Biochemist: How does an antibody grip a largely helical surface where greasy aromatic rings sit among charged and polar groups? Burying the rings can pay off, but polar groups stripped of water need new partners. The target is a DUF4939 domain-containing protein from Cyprinoidei, and the binder is an antibody Fv, numbered sequentially along each chain.

The target sequence is: MARPASFSGEAALCSGFLLQCSLYLEMQPHLFVTDRAKVSFIISLLSGRALQWAEALWTAQSPQIHSLEGFVKHFREVFGQSTTE

The starting Fv is: VH: EVQLVESGGGVVQPGRSLRLSCAASEFTFSDYNMHWVRQAPGKGLEWVALIFSDGSKKYYADSVKGRFTISRDNSKNTLYLQMNSLRAEDTAVYYCARFTYFSPDYEEDRDVWGQGTTVTVSS VL: EIVMTQSPAFMSATPGDKVNISCKASQDVLHLVNWYQQKPGEAAIFIIQESKILLPGISPRFSGSGYGTDFTLTINNIESEDAAYYFCLQIFSKPWTFGGGTKVEIK

Co-folded model of the target and the binder:
């Protein structure tokens, strides 16, 4: 499966990016054993404003960066198109 | 309950050194980045320094860079601030702090500040 | 480093008033601005996370808004217990920087 394209913060692309990340992670469970590894993978695909945001989370050492579910929820709140999520 | 207790403050002359300590309890200290923040008498807050949870990276405010060194000992749950070449403008209450994000899913994901330790630098 | 400019530096309010405190960043910080309340002789209390998220135990009279460079802390129906210094903090980039603070007094 092809590696997901990088994400720089465009709201219209947020849901598609997360879906591609989810599918990539599910297809390779032996590479991504922990939530920390999965979150680190998603961060490795970030650029621009999205990467700047992720760096702020590392500085804060938020528990969300160690939980895939929490990270994705917060990521959608920050970069997603609003109101239905 | 999560606690941070600072110690090591005092009155010193300019050019001298002090070492502050911050004892952490009731949380997994080694999981968290730790910070020092200070507040001069009658003034606002100033962020001073940050050390990553594993000690791998350290960052400083420009006002203290080169004079202060942040460190930690995860086996003792203790954060340190070595303050060299102290100046009158370093006079402040120094707070040890854990800055984290609140999440509804993680009740322990909130900022924790110590009570502070006072450093007075005067001739 | 990013400069956070708060205004006003000082204000006086009457119980029941709606109060707005402004915090302006010298560059785009996304929504990554936190707000703190500090009463005299006390450590600061975290009240608003990431521009708008109200912390548990904080009165719903407090709210926040903003994105990019312009941020506002709002206190609706202000009460005498709200007299304090208020500080914004940008957490977008190191070094982290606080605003200069806004002292709110209640008549």
């Amino acid at each position: 499966m092809a590696r997901p394209a990088s994400f720089s913060g465009e709201a219209a692309l947020c849901s598609g990016f997360l879906l591609q990340c989810s599918l990539y992670l599910e297809m390779q469970p032996h590479l991504f054993v922990t939530d920390r590894a999965k979150v680190s993978f998603i961060i490795s695909l970030l650029s621009g404003r999205a990467l700047q945001w992720a760096e702020a989370l590392w500085t804060a050492q938020s528990p969300q960066i160690h939980s895939l579910e929490g990270f994705v929820k917060h990521f959608r709140e920050v970069f997603g198109q609003s109101t239905t999520e | 309950e999560v606690q941070l207790v600072e110690s090591g403050g005092g009155v010193v002359q300019p050019g001298r050194s002090l070492r502050l300590s911050c004892a952490a309890s009731e949380f997994t200290f080694s999981d968290y980045n730790m910070h020092w923040v200070r507040q001069a008498p009658g003034k606002g807050l100033e962020w001073v320094a940050l050390i990553f949870s594993d000690g791998s990276k350290k960052y400083y405010a420009d006002s203290v860079k080169g004079r202060f060194t942040i460190s930690r000992d995860n086996s003792k749950n203790t954060l340190y601030l070595q303050m060299n070449s102290l100046r009158a403008e370093d006079t402040a209450v120094y707070y040890c702090a854990r800055f984290t994000y609140f999440s509804p899913d993680y009740e322990e994901d909130r900022d924790v500040w110590g009570q502070g330790t006072t450093v007075t630098v005067s001739s | 480093e990013i400069v956070m400019t708060q205004s006003p530096a000082f204000m006086s309010a009457t119980p029941g008033d709606k109060v707005n405190i402004s915090c302006k960043a010298s560059q785009d910080v996304l929504h990554l601005v936190n707000w703190y309340q500090q009463k005299p002789g006390e450590a600061a209390i975290f009240i608003i996370q990431e521009s708008k998220i109200l912390l548990p135990g904080i009165s719903p009279r407090f709210s926040g808004s903003g994105y990019g460079t312009d941020f506002t802390l709002t206190i609706n129906n202000i009460e005498s217990e709200d007299a304090a210094y208020y500080f914004c903090l940008q957490i977008f980039s190191k070094p982290w920087t606080f605003g200069g603070g806004t002292k709110v007094e209640i008549k």

Structural biologist: Every structure and binding effect we discuss is predicted, and none is measured. Each candidate is compared with the parent, meaning the best design so far.

Biochemist: Heavy-chain F102Y changes a CDR-H3 phenylalanine that has no stable contact with the target. Is it worth synthesizing if I want tighter binding?

Structural biologist: Yes, likely worth it: predicted binding improves, and this becomes the parent. The tyrosine makes no stable contact either, so the interface doesn't explain the gain. Its hydroxyl might help settle the loop.

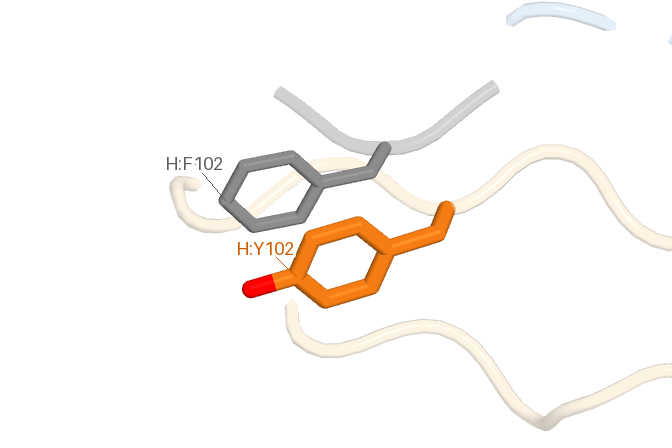
Heavy-chain F102Y, with the old side chain gray and the new one orange; target residues, blue in other close-ups, are too distant to appear. These views use one predicted model apiece and draw its polar contacts as dashes; the description keeps to bonds found in a majority of the models.

Biochemist: Heavy-chain E108, also in CDR-H3, has no lasting target partner. Does E108D make the binder stickier?

Structural biologist: No, about equally sticky in the predictions, so the parent stays. The aspartate only grazes target P63. Shortening a peripheral side chain while keeping its charge probably changes little.

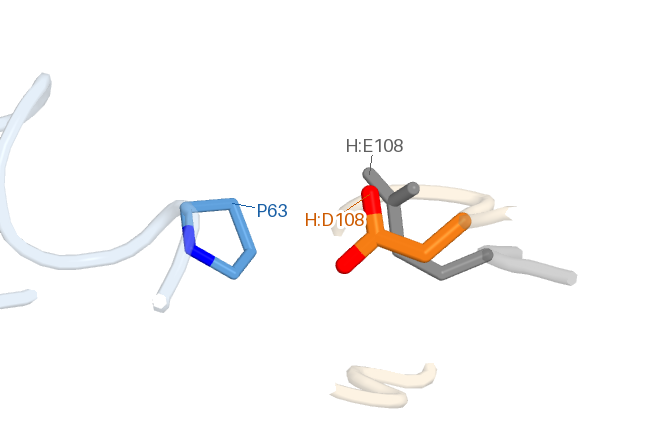
Heavy-chain E108D beside target P63.

Biochemist: Light-chain F92 in CDR-L3 rests against target Q52. Should I consider F92N a downgrade?

Structural biologist: Yes, a predicted downgrade, and we drop it. The complex can't be modelled reliably, so the new contacts are unknown. A small polar amide may be a poor substitute for a nonpolar surface lying along that glutamine.

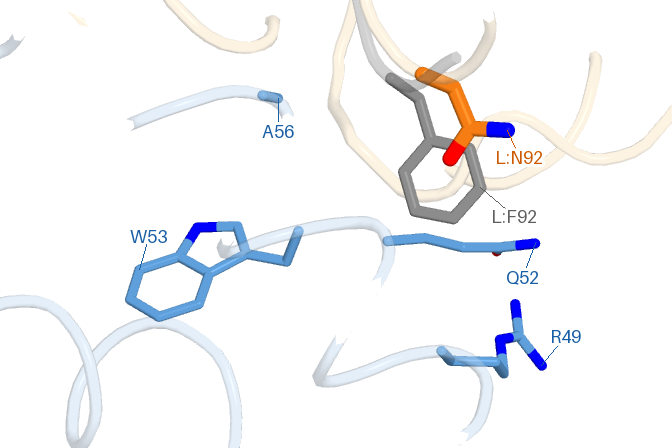
Light-chain F92N with target R49, Q52, W53 and A56.

Biochemist: Heavy-chain Y59 in CDR-H2 makes no consistent contact with the target. Is the Y59L candidate a stronger or weaker binder than the parent?

Structural biologist: Much weaker, by prediction, so the tyrosine stays. No dependable binding geometry emerges, and direct contacts don't account for the loss. The ring may support neighbouring binder residues in a way leucine cannot.

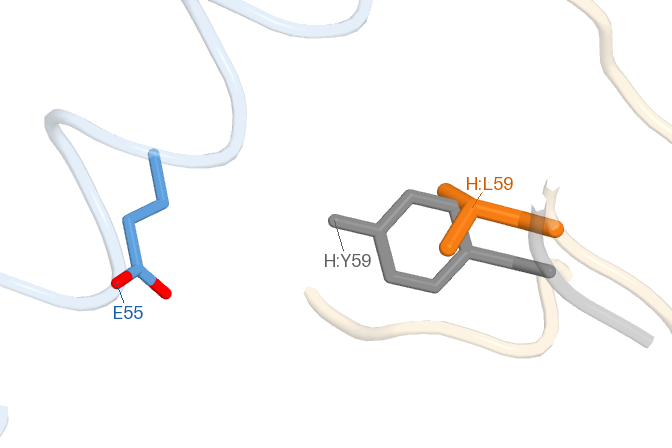
Heavy-chain Y59L with target E55.

Biochemist: Heavy-chain Y101 in CDR-H3 lies against target L57, A60, S62 and P63. Does Y101E bind more tightly?

Structural biologist: No; computed binding is weaker, and the parent stands. The glutamate's placement is uncertain, but I suspect that a charge is costly to bury against this uncharged, partly hydrophobic patch.

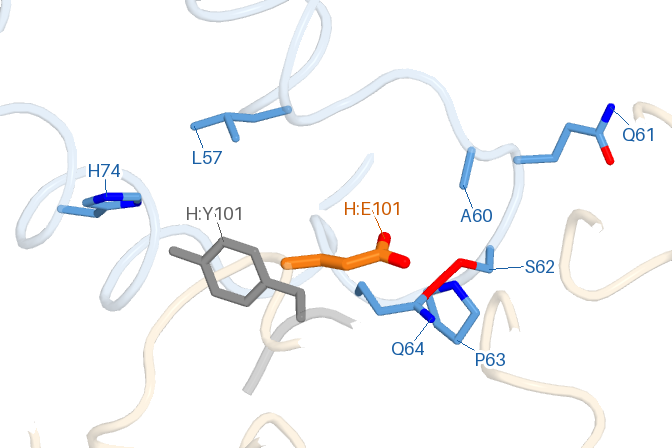
Heavy-chain Y101E with target residues including L57, A60, S62 and P63.

Biochemist: Light-chain K94 in CDR-L3 forms a salt bridge with target E55, and it leans on and hydrogen-bonds to target T59. Does K94S reduce binding?

Structural biologist: No, predicted binding holds, though without a gain we keep the lysine. Serine only brushes target T59, while heavy-chain F52 now packs against that threonine. This may compensate, or the salt bridge may be worth little in competition with water.

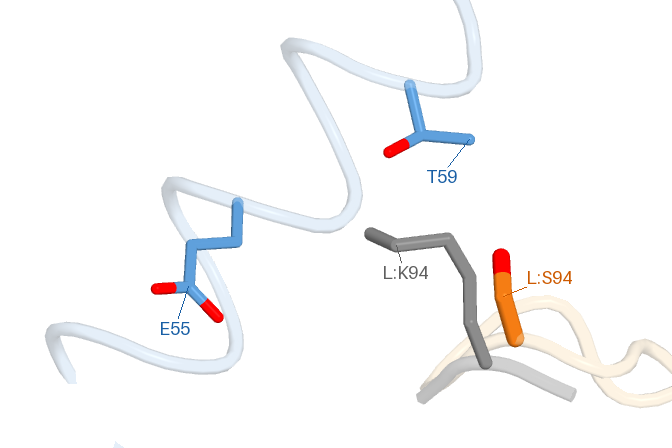
Light-chain K94S with target E55 and T59.

Biochemist: Light-chain W96, in the same loop, also sits against target T59. Is W96S worth making for tighter binding?

Structural biologist: No, it is predicted to bind far worse and is set aside. There is no trustworthy model of its contacts. Trading an indole for serine probably leaves a hollow beside target T59, and may also loosen the junction between the antibody's domains.

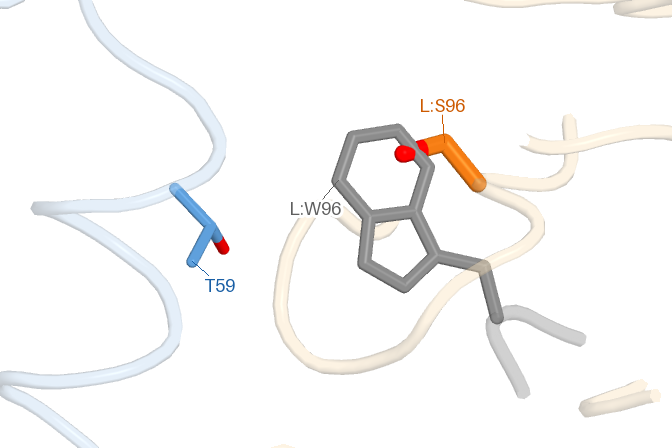
Light-chain W96S beside target T59.

Biochemist: Heavy-chain Y32 in CDR-H1 just skims target Q61. Does Y32W make the binder stickier?

Structural biologist: No, it is modelled as about equally sticky, and the parent is unchanged. The larger ring still only skims target Q61, apparently adding no useful surface. The salt bridge from light-chain K94 to target E55 disappears, again suggesting that it contributes little.

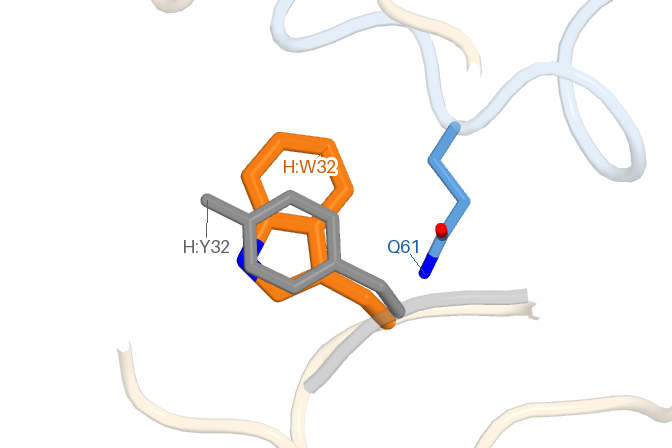
Heavy-chain Y32W beside target Q61.

Biochemist: Light-chain H31 in CDR-L1 makes only glancing contact with target W53, H74 and V78. Is H31Y a downgrade from the parent?

Structural biologist: No, a predicted upgrade, and it joins heavy-chain F102Y in the new parent. Tyrosine packs against those same target residues and hydrogen-bonds to W53 and H74. Its longer reach seems to close a gap, bringing a ring to the hydrophobic surface and a hydroxyl to the target's ring nitrogens.

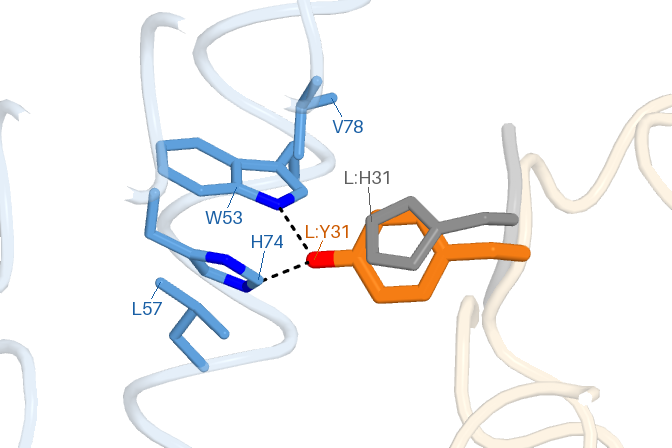
Light-chain H31Y with target W53, L57, H74 and V78.

Biochemist: Now take heavy-chain N33W + light-chain V29D. The asparagine, in CDR-H1, hydrogen-bonds to the backbone of target T59, and engages target Q61 through packing and a backbone hydrogen bond. The valine, in CDR-L1, has no regular target contact. Is this candidate stronger or weaker?

Structural biologist: Far weaker in the predictions, so neither replacement is kept. No reliable bound arrangement is found. Tryptophan could crowd a snug polar site, and aspartate could destabilize its own loop, but I can't divide the blame.

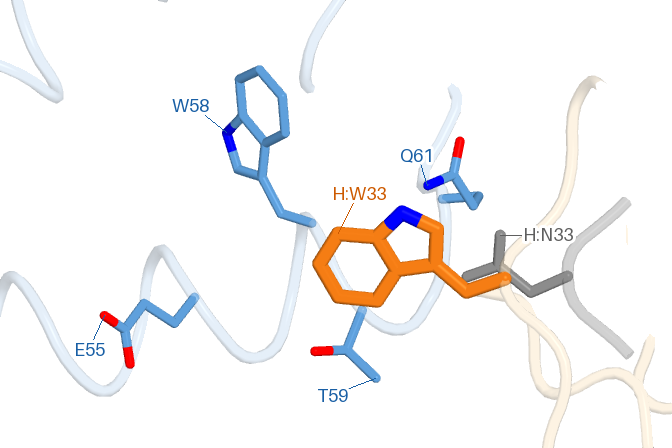
Heavy-chain N33W with target E55, W58, T59 and Q61.

Biochemist: Heavy-chain N33T alone replaces that same partner of target T59 and Q61. Does it bind more tightly than the parent?

Structural biologist: No; binding is expected to be weaker, so asparagine remains. Threonine keeps the bond to the target T59 backbone but lets go of Q61. Elsewhere, heavy-chain D31 loses its backbone hydrogen bond to target Q61, light-chain Y31 its bond to target H74, and light-chain W96 its packing against target T59. Asparagine's shape may therefore help seat the whole interface.

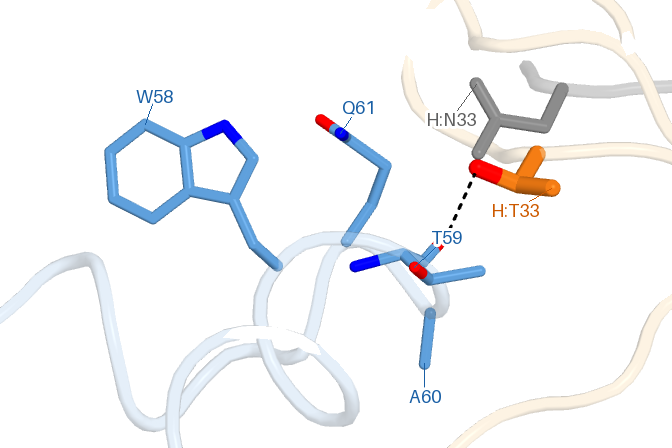
Heavy-chain N33T with target W58, T59, A60 and Q61.

Biochemist: Heavy-chain F52 in CDR-H2 lightly touches target W58 and T59. Does F52R reduce binding?

Structural biologist: Yes, it reduces predicted binding and isn't carried forward. Arginine retains just a faint contact with target W58. It brings a charge without finding an acidic partner on the target, which probably suits this spot less than a neutral ring does.

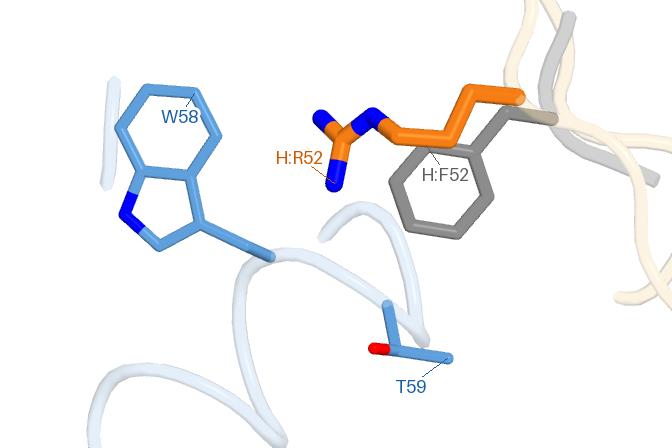
Heavy-chain F52R with target W58 and T59.

Biochemist: Light-chain L30 in CDR-L1 nestles against target W53. Is L30F worth synthesizing for a tighter binder?

Structural biologist: Yes, likely so: the predicted gain is large, and this is the new parent. Phenylalanine keeps the contact with target W53 and extends to R49, V78 and F79. Light-chain Y31 stops packing against target W53, but the broad, flat ring seems to more than repay that by filling space that leucine leaves open.

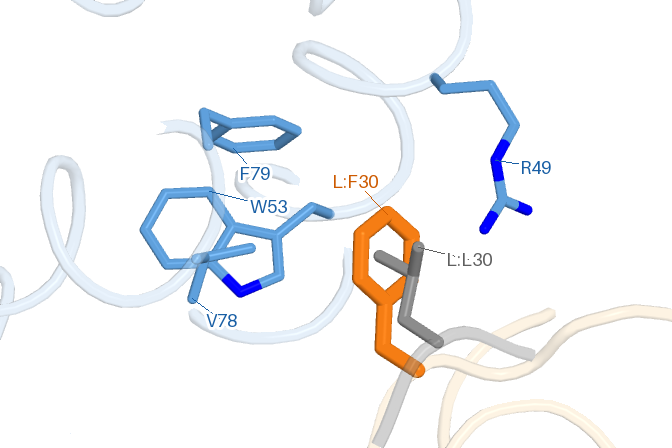
Light-chain L30F with target R49, W53, V78 and F79.

Biochemist: In this parent, heavy-chain F52 presses against target W58 and T59, while light-chain F30 spans the patch you just described. Does heavy-chain F52W + light-chain F30L make the binder stickier?

Structural biologist: No, it is computed to be much less sticky, and both phenylalanines stay. Leucine falls back to target W53 alone, and tryptophan packs only against target W58. Undoing the previous gain plausibly explains much of the loss, though the tryptophan's own effect isn't isolated.

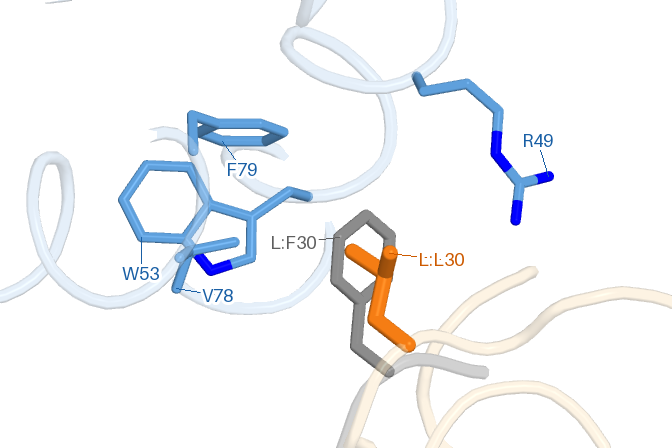
Light-chain F30L with target R49, W53, V78 and F79.

Biochemist: Light-chain Y31 hydrogen-bonds to target W53 and H74 and lies against H74 and V78. Should Y31F, which removes only the hydroxyl, count as a downgrade?

Structural biologist: Yes, a large predicted downgrade, so we keep tyrosine. Phenylalanine packs against target W53 and V78, but the hydrogen bonds and the H74 contact vanish. New packing of heavy-chain Y101 on target L57 and light-chain L32 on target W53 doesn't make up for it. Together with histidine's poorer showing, this points to a precisely placed hydroxyl.

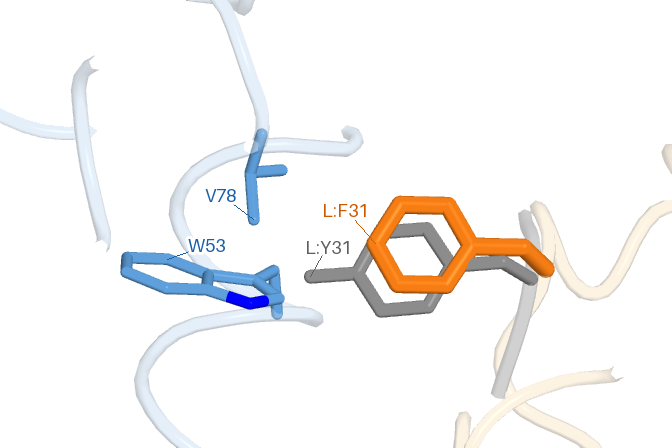
Light-chain Y31F with target W53 and V78, the old binder superimposed on the new pose.

Biochemist: Consider heavy-chain Y101L + light-chain F92L. The tyrosine currently contacts target S62 and P63, and the phenylalanine target Q52. Is this candidate stronger or weaker than the parent?

Structural biologist: Stronger, as modelled, and both replacements are kept. Heavy-chain L101 fits against target A60 and S62, light-chain L92 maintains the contact with target Q52, and heavy-chain Y106 gains packing against target H66. Neither leucine can take the credit alone. Given the earlier glutamate and asparagine results, I infer that these positions want nonpolar bulk but needn't be aromatic.

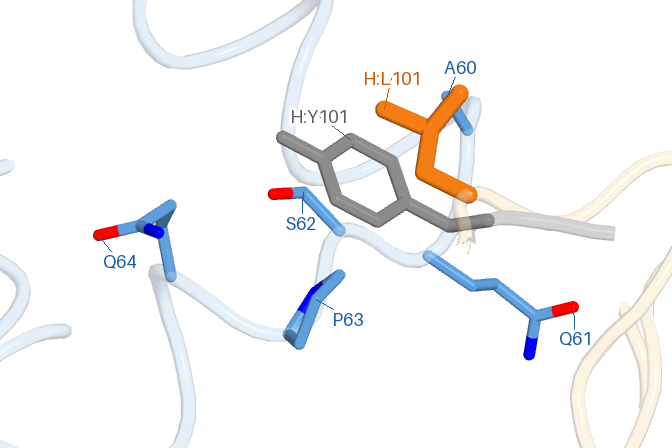
Heavy-chain Y101L with target A60, Q61, S62, P63 and Q64.

Biochemist: Which design comes out best overall?

Structural biologist: That last candidate, carrying heavy-chain Y101L + F102Y and light-chain L30F + H31Y + F92L. It is predicted to bind far better than the starting Fv, and its interface is modelled with confidence.

Its sequence is: VH: EVQLVESGGGVVQPGRSLRLSCAASEFTFSDYNMHWVRQAPGKGLEWVALIFSDGSKKYYADSVKGRFTISRDNSKNTLYLQMNSLRAEDTAVYYCARFTLYSPDYEEDRDVWGQGTTVTVSS VL: EIVMTQSPAFMSATPGDKVNISCKASQDVFYLVNWYQQKPGEAAIFIIQESKILLPGISPRFSGSGYGTDFTLTINNIESEDAAYYFCLQILSKPWTFGGGTKVEIK

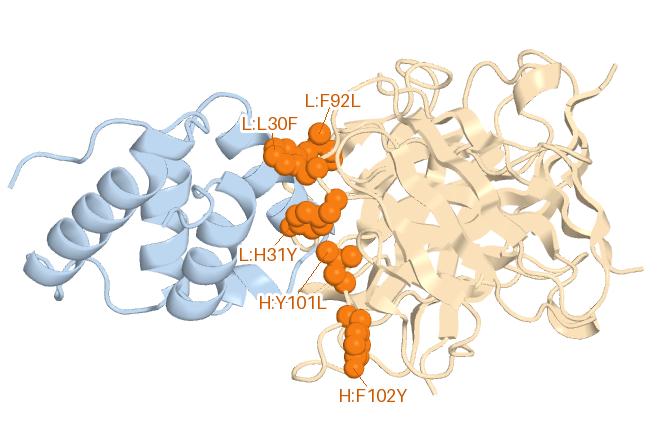
The whole final complex, with the target pale blue, the binder pale orange and the side chains that differ from the start as orange spheres.

Biochemist: So what does this target want from a binder?

Structural biologist: The predictions favor an aromatic pair in CDR-L1: light-chain F30 to cover target R49, W53, V78 and F79, and light-chain Y31 to offer a hydroxyl to target W53 and H74. Beside them, light-chain D28 forms a salt bridge with target R49, though no replacement tests its value. Around target T59 and Q61, they favor the compact amide of heavy-chain N33, accompanied by the rings of heavy-chain F52 and light-chain W96. Leucines, taken together, suit heavy-chain 101 and light-chain 92, and tyrosines are preferred at heavy-chain 59 and 102 despite lacking stable target contacts.

Heavy-chain 32 and 108 and light-chain 94 look tolerant of the replacements tried. The predictions argue against putting glutamate, arginine or asparagine into the nonpolar packing positions, shrinking light-chain F30 or W96, reshaping heavy-chain N33, or removing the hydroxyl of light-chain Y31.